# Designing a minibinder against 4a-hydroxytetrahydrobiopterin dehydratase

The target is 4a-hydroxytetrahydrobiopterin dehydratase from Bacillaceae.

Target sequence: MSDKHKTEDQYEMVPLSQKKLDEALKQSPEWQKVSEQWIAREYKFDNYLDGVYFAKEIGEYAEERQHHPSIKIDYKKVTIKISSWRAKGITELDIEMIKDFDSIYEQ

Starting binder sequence: MSLEEKFYSLMSRLFAEKVDEIFEFYDKAKGLSDEEKEKFAKEVVDYMVEKFREFVKENGKFSEEELKELDRLGRENLTAYFYFAFFQ

Structure prediction before any mutation:
Amino acid sequence: MSDKHKTEDQYEMVPLSQKKLDEALKQSPEWQKVSEQWIAREYKFDNYLDGVYFAKEIGEYAEERQHHPSIKIDYKKVTIKISSWRAKGITELDIEMIKDFDSIYEQ
Amino acid sequence: MSLEEKFYSLMSRLFAEKVDEIFEFYDKAKGLSDEEKEKFAKEVVDYMVEKFREFVKENGKFSEEELKELDRLGRENLTAYFYFAFFQ
């Protein structure tokens, strides 16, 4: 079983190349590059409060990982943007987290 | 948490808060010459350092010595970040 909580030295401080980022995002196809250093996804909900509850779960998960995305709630839409500012780009930590965000959404 | 760990946590939260402004900085920098980018980067770093100082005061109680160290780390890391972003 791979070590899910690898240290920053191993993954969080080394950004993926654009090619590797493109490949990683094939496994998370709703996520897209919104700059060279940031990725984002919009999550849509049938009612407002489901989006608020989702944002709360995302926030709790981010606090546990000590790595915080931007979370924006626009009525029935929640937009999440994430980056590893220390690595000046997207790291394997970011890729792990967006898969978990998607899993939270689909639960 | 060590002071360094607190610094990274605070800075990460500031970046998440300021995402829209950071994107505006990226867009503006793309249209600038290298000389203009240098001037703009200094302005952006100064602005972000001030925002980090405000964020630190709102998000913890720190000694004067800790505040000086957080400020040093903030300027160092924000300088490295935006110079990298604008000149790449």

All complexes here are computed models, and all binding outcomes are predicted from them rather than measured.

## Step 1: F23L

F23L, in the binder's first helix, is predicted to boost binding. Leucine touches target Val34, Trp38 and Lys81 as phenylalanine did, suggesting that this patch needs no aromatic ring. Binder Ser12 loses its hydrogen bond to target Trp85, so the contacts do not explain the gain. The variant becomes the working design.

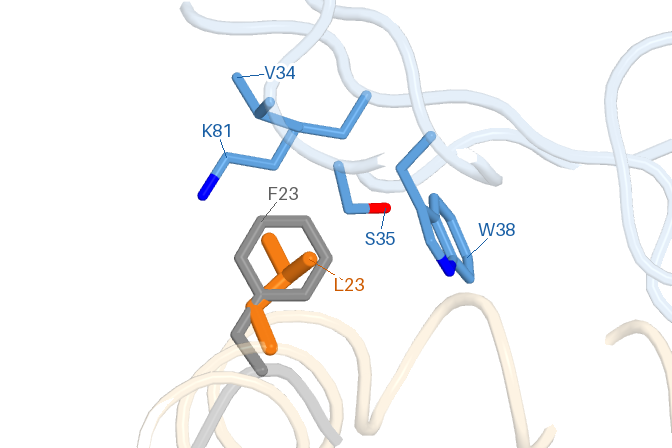
F23L beside target Val34, Trp38 and Lys81, with the old side chain gray, the new one orange and target residues blue. Only one of the repeated predictions is pictured each time, with dashes for its possible hydrogen bonds; some don't hold up in repeat predictions, and the text doesn't count them.

## Step 2: Y81F

With Y81F, in the third helix, predicted affinity decreases. The ring still rests against target Gln37, Trp85 and Lys88, but the hydrogen bond to Gln37 disappears with the hydroxyl. That polar group probably matters, and the binder keeps Tyr81.

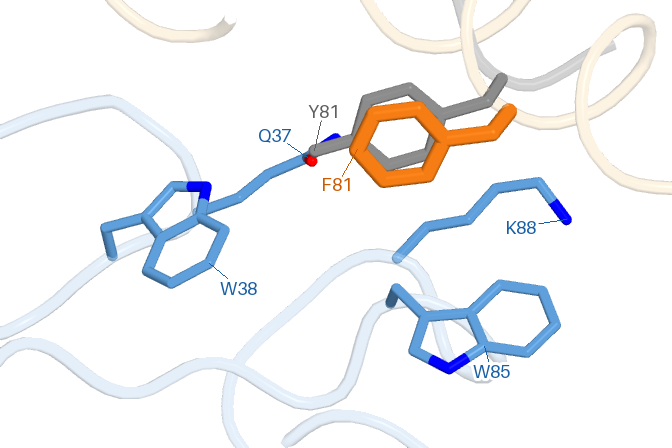
Y81F with target Gln37, Trp85 and Lys88.

## Step 3: Y8V+M11Y

Y8V+M11Y underperforms badly in silico and is dropped. In the working design, first-helix Tyr8 lies against target Trp85 and Arg86, while binder Met11 also meets Trp85. The variant cannot be placed reliably. Valine may cover too little surface, or rigid tyrosine may fit less well than flexible methionine.

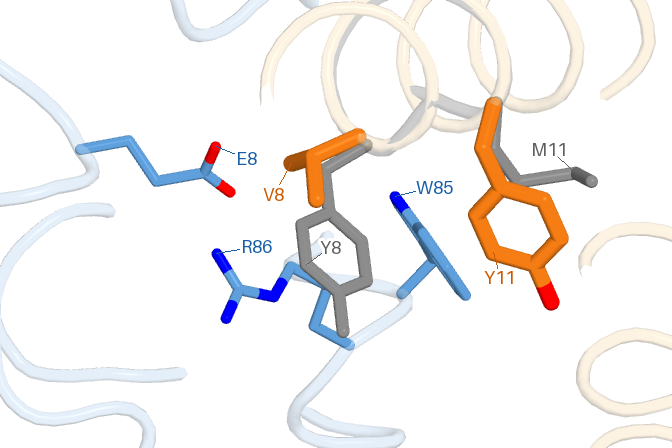
Y8V+M11Y laid onto the earlier pose, near target Trp85 and Arg86.

## Step 4: M11I+A80Y

M11I+A80Y is a far poorer predicted binder and is also discarded. It replaces the methionine beside target Trp85 and a third-helix alanine that only grazes target Lys88. No dependable complex emerges, so crowding by branched isoleucine or bulky tyrosine remains conjecture.

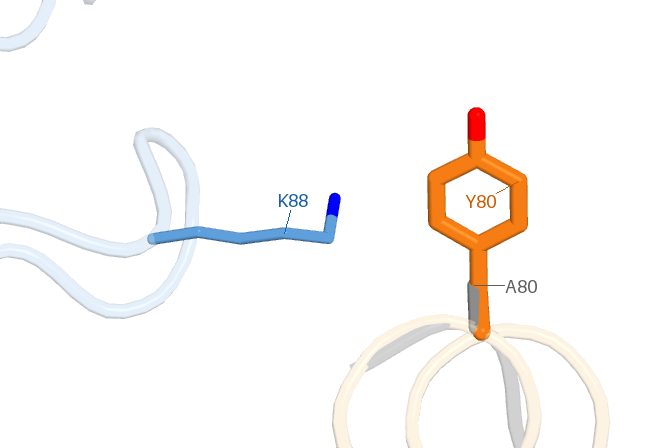
A80Y laid onto the earlier pose, beside target Lys88.

## Step 5: M11Y+Y26T

M11Y+Y26T is predicted to diminish binding sharply, and neither swap is kept. Binder Tyr26, in the first helix, contacts target Ser35 and hydrogen-bonds to target Gln37, a reach that threonine probably lacks. The new binding geometry is uncertain, however, and losing the methionine against target Trp85 could equally be responsible.

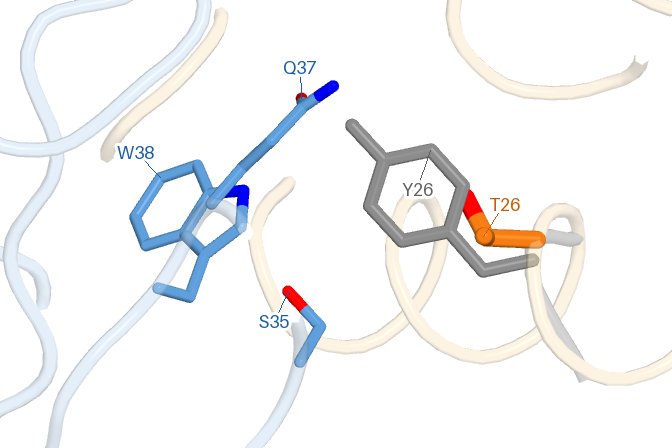
Y26T laid onto the earlier pose, with target Ser35, Gln37 and Trp38.

## Step 6: V19P

V19P underperforms the working design in silico. Proline retains valine's contacts with target Trp38 and Ser70 but loses Lys81. Binder Ser12 regains its hydrogen bond to target Trp85, while binder Tyr26 loses its own to target Gln37. Lacking a backbone amide hydrogen, proline may distort the first helix. Valine stays.

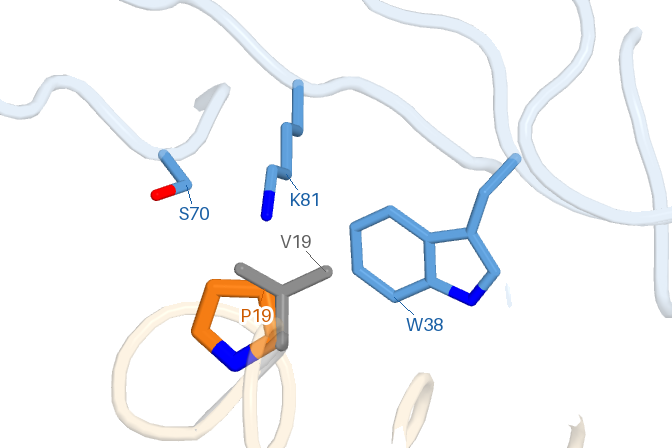
V19P with target Trp38, Ser70 and Lys81.

## Step 7: R13A+Y26R

Predicted affinity decreases steeply with R13A+Y26R, which is set aside. These first-helix swaps remove an arginine lying against target His68 and the tyrosine that engages target Ser35 and Gln37. Either loss could matter, but the variant's placement is too uncertain to tell.

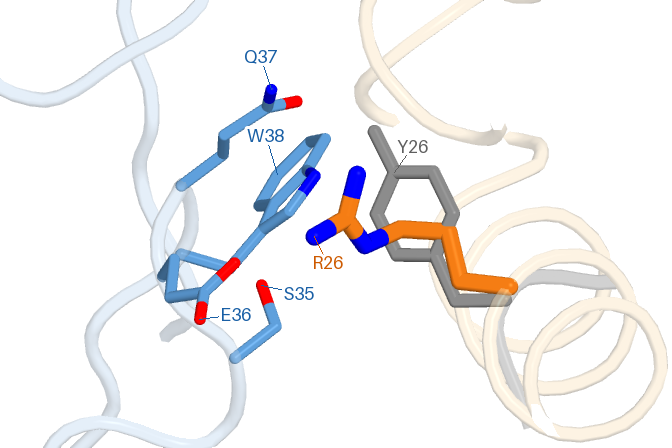
Y26R with target Ser35, Glu36, Gln37 and Trp38.

## Step 8: S12D+A16S

S12D+A16S outperforms the working design in silico. Binder Ser12 only brushed target His67, His68 and Trp85, whereas aspartate hydrogen-bonds to Trp85. Binder Ala16 rested on target His68, whereas serine bonds to the backbone of target Pro69. Elsewhere, binder Phe7 leaves Trp85, and binder Tyr26 shifts its hydrogen bond from target Gln37 to the backbone of Glu36.

The new polar contacts from the first helix plausibly explain the gain, though neither swap is tested alone. Both are carried forward.

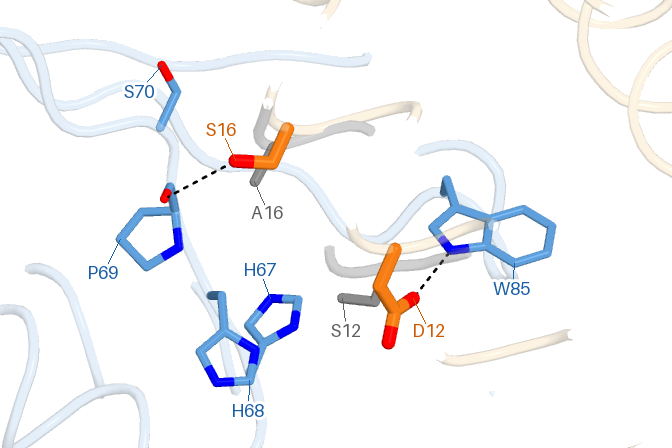
S12D+A16S with target His67, His68, Pro69, Ser70 and Trp85.

## Step 9: D71E

D71E leaves predicted affinity essentially unchanged. Neither acid makes a lasting target contact from this third-helix position. Binder Tyr26 loses its bond to the backbone of target Glu36 without evident cost, and the swap is not adopted.

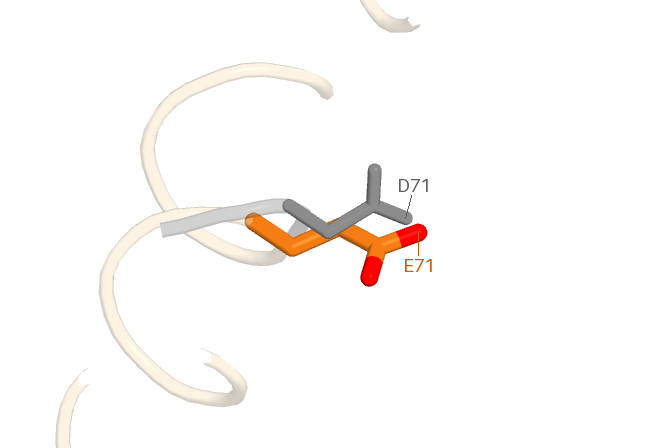
D71E, with no target residue close enough to draw.

## Step 10: S9R+A80G

S9R+A80G roughly matches the working design in silico. In the first helix, arginine forms a hydrogen bond to target Gln66 where serine had no stable partner. Glycine, like alanine, only skims target Lys88, and binder Tyr26 again loses its bond to target Glu36. The added bond brings no net benefit, and the pair is left out.

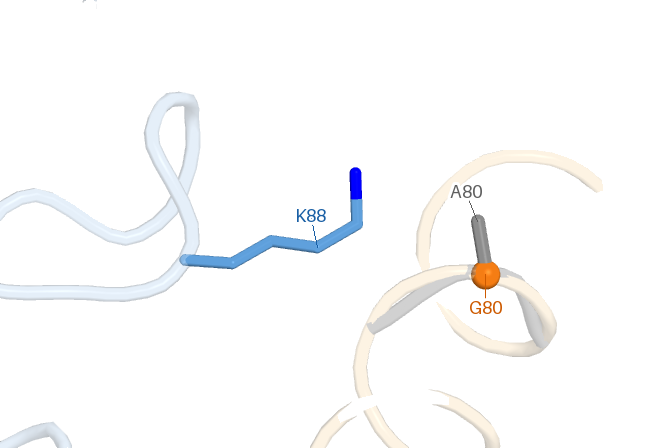
A80G beside target Lys88.

## Step 11: F15V+Y81L

F15V+Y81L gives a poorer predicted binder and is not retained. Valine preserves the contacts of first-helix Phe15 with target Trp38 and Trp85. Binder Tyr81, at this stage hydrogen-bonded to target Trp38 and seated against Trp85 and Lys88, becomes a leucine that hardly reaches the target. Binder Tyr26 also moves from target Glu36 to Gln37. Reduced aromatic surface at either swapped position may be the cause.

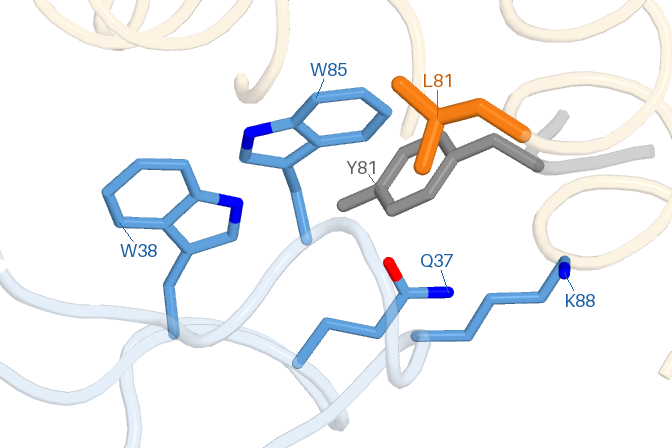
Y81L with target Gln37, Trp38, Trp85 and Lys88.

## Step 12: D20N

D20N is predicted to diminish binding. The salt bridge from this first-helix aspartate to target Lys81 becomes a hydrogen bond from a neutral amide. Binder Ser16 gains bonding to target Ser70, while binder Tyr26 loses its bond to target Glu36. Since asparagine is similar in size, charge is the likely difference, and aspartate remains.

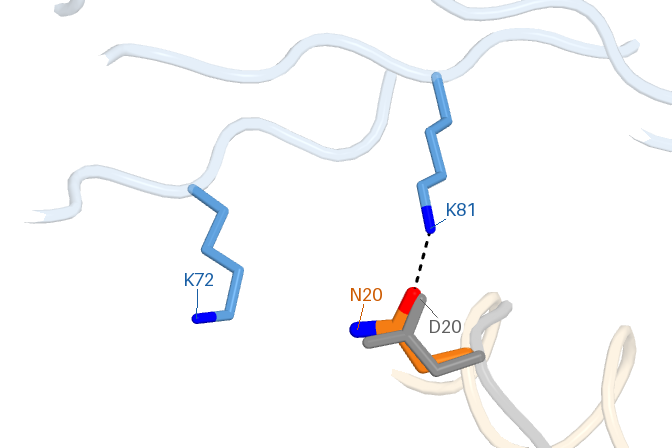
D20N with target Lys72 and Lys81.

## Step 13: L23D

L23D causes a large decrease in predicted affinity. Aspartate gains a hydrogen bond to target Ser35 and a salt bridge to Lys81, but gives up leucine's packing against target Val34, Trp38 and Lys81. Binder Tyr26 loses contact with Ser35, and binder Asp12 turns from target Trp85 to His67 and His68. The polar bonds probably cannot repay the cost of placing a charge on a largely nonpolar patch, so leucine is retained.

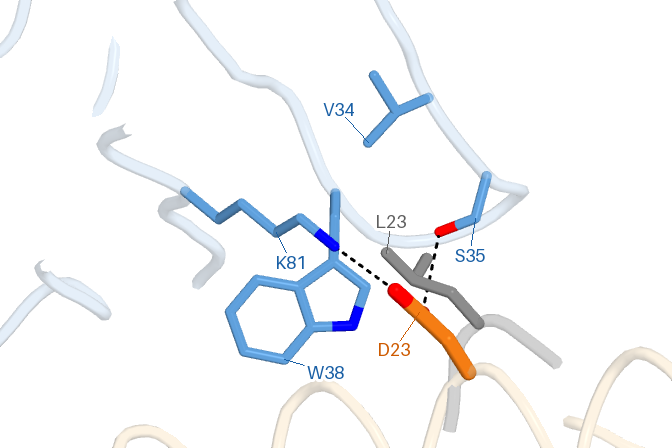
L23D with target Val34, Ser35, Trp38 and Lys81.

## Step 14: E5Q+I22L

E5Q+I22L yields a better predicted binder, and both first-helix swaps enter the working design. Leucine settles against target Trp38, which isoleucine scarcely reached, while binder position 5 has no persistent contact before or after. Binder Phe7 returns to target Trp85, binder Asp12 exchanges Trp85 for target His67, and binder Tyr26 leaves target Glu36. Leucine's different branching may suit the Trp38 ring, although its effect is not isolated.

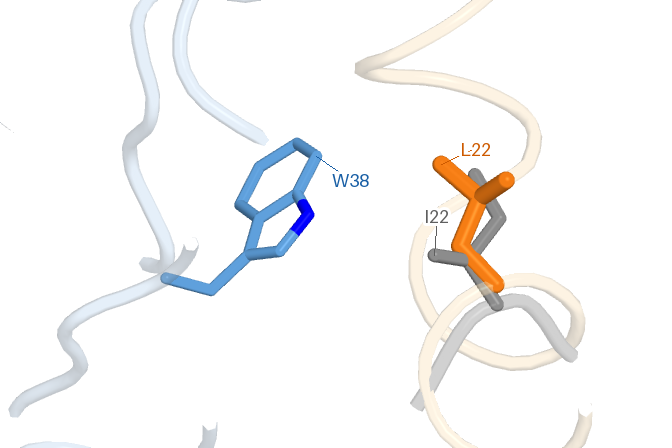
I22L beside target Trp38.

## Step 15: F15L+E17S

F15L+E17S underperforms by a wide margin in silico and is rejected. Leucine still touches target Trp85, and position 17, also in the first helix, has no regular partner in either form. Binder Tyr26 loses its packing with target Gln37 and its bond to Trp38, and binder Asp12 loses packing with target His67, though binder Tyr81 gains a bond to Gln37. The phenylalanine may support the wider interface, or serine may weaken the helix.

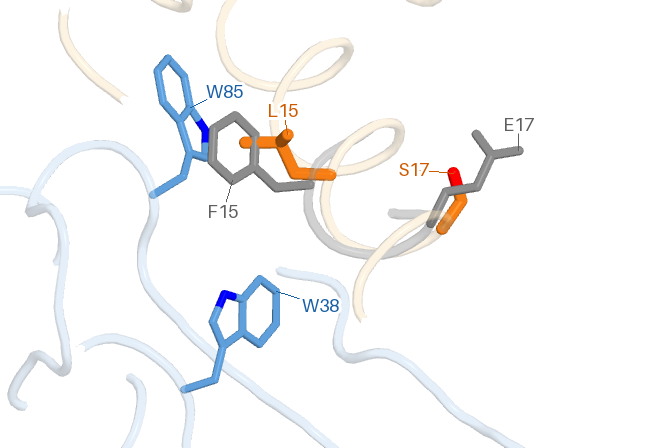
F15L+E17S with target Trp38 and Trp85.

## Step 16: N77F+Y81W

N77F+Y81W is predicted to diminish binding greatly and is not carried forward. Binder Asn77 and Tyr81 both meet target Trp85 from the third helix, with the tyrosine also touching target Lys88. Larger rings may overcrowd this site, but there is no trustworthy model of the variant complex to confirm it.

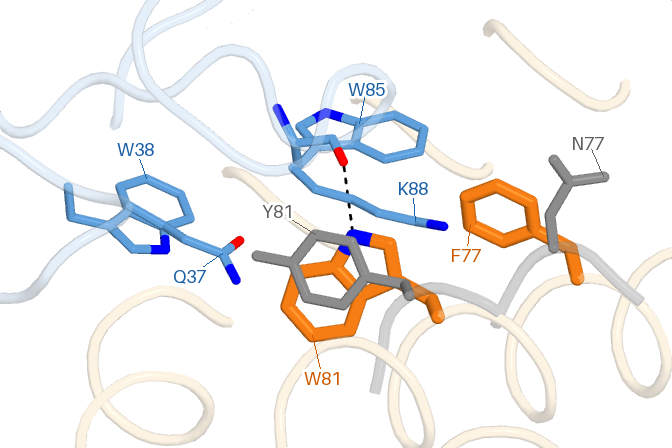
N77F+Y81W with target Gln37, Trp38, Trp85 and Lys88.

## The resulting design: E5Q+S12D+A16S+I22L+F23L

The best design is the one from step 14. It is a far better predicted binder than the starting sequence, and its interface is modelled with confidence.

Final binder sequence: MSLEQKFYSLMDRLFSEKVDELLEFYDKAKGLSDEEKEKFAKEVVDYMVEKFREFVKENGKFSEEELKELDRLGRENLTAYFYFAFFQ

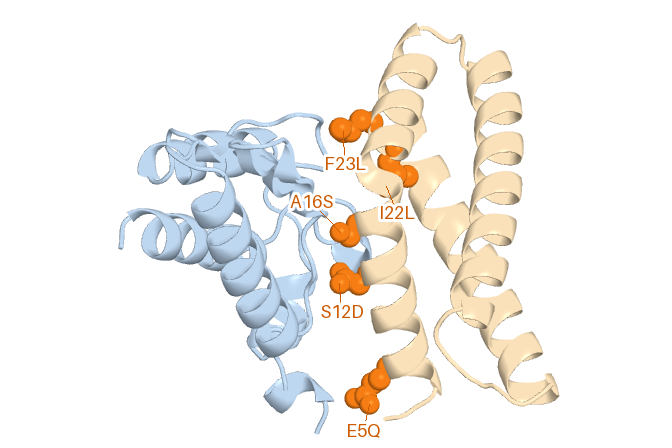
The whole final complex, with the target pale blue, the binder pale orange and side chains that differ from the start as orange spheres.

The predictions favor close packing around two target tryptophans. Trp85 is met by binder Phe7, Tyr8, Met11, Phe15, Asn77 and Tyr81, with binder Tyr81 and Phe84 covering target Lys88. Trp38 is met by binder Val19, Leu22, Leu23 and Tyr26, a row of aliphatic side chains ending in a hydrogen-bonding ring. Tyrosine is preferred to phenylalanine at binder position 81, although it makes no hydrogen bond to the target in the final model.

The favored polar groups are short and have specific partners. Binder Asp12 bonds to target His67 and His68, binder Ser16 to the target backbone from His68 to Ser70, and binder Asp20 supplies a negative charge for target Lys81.

The models argue against proline at binder position 19, a neutral amide at 20 and an acid at 23. They also disfavor every variant that replaces binder Met11, Phe15 or Tyr26, or enlarges positions 77 and 81, though that evidence comes from paired swaps. Overall, they favor adding polar bonds only where the nonpolar packing largely survives.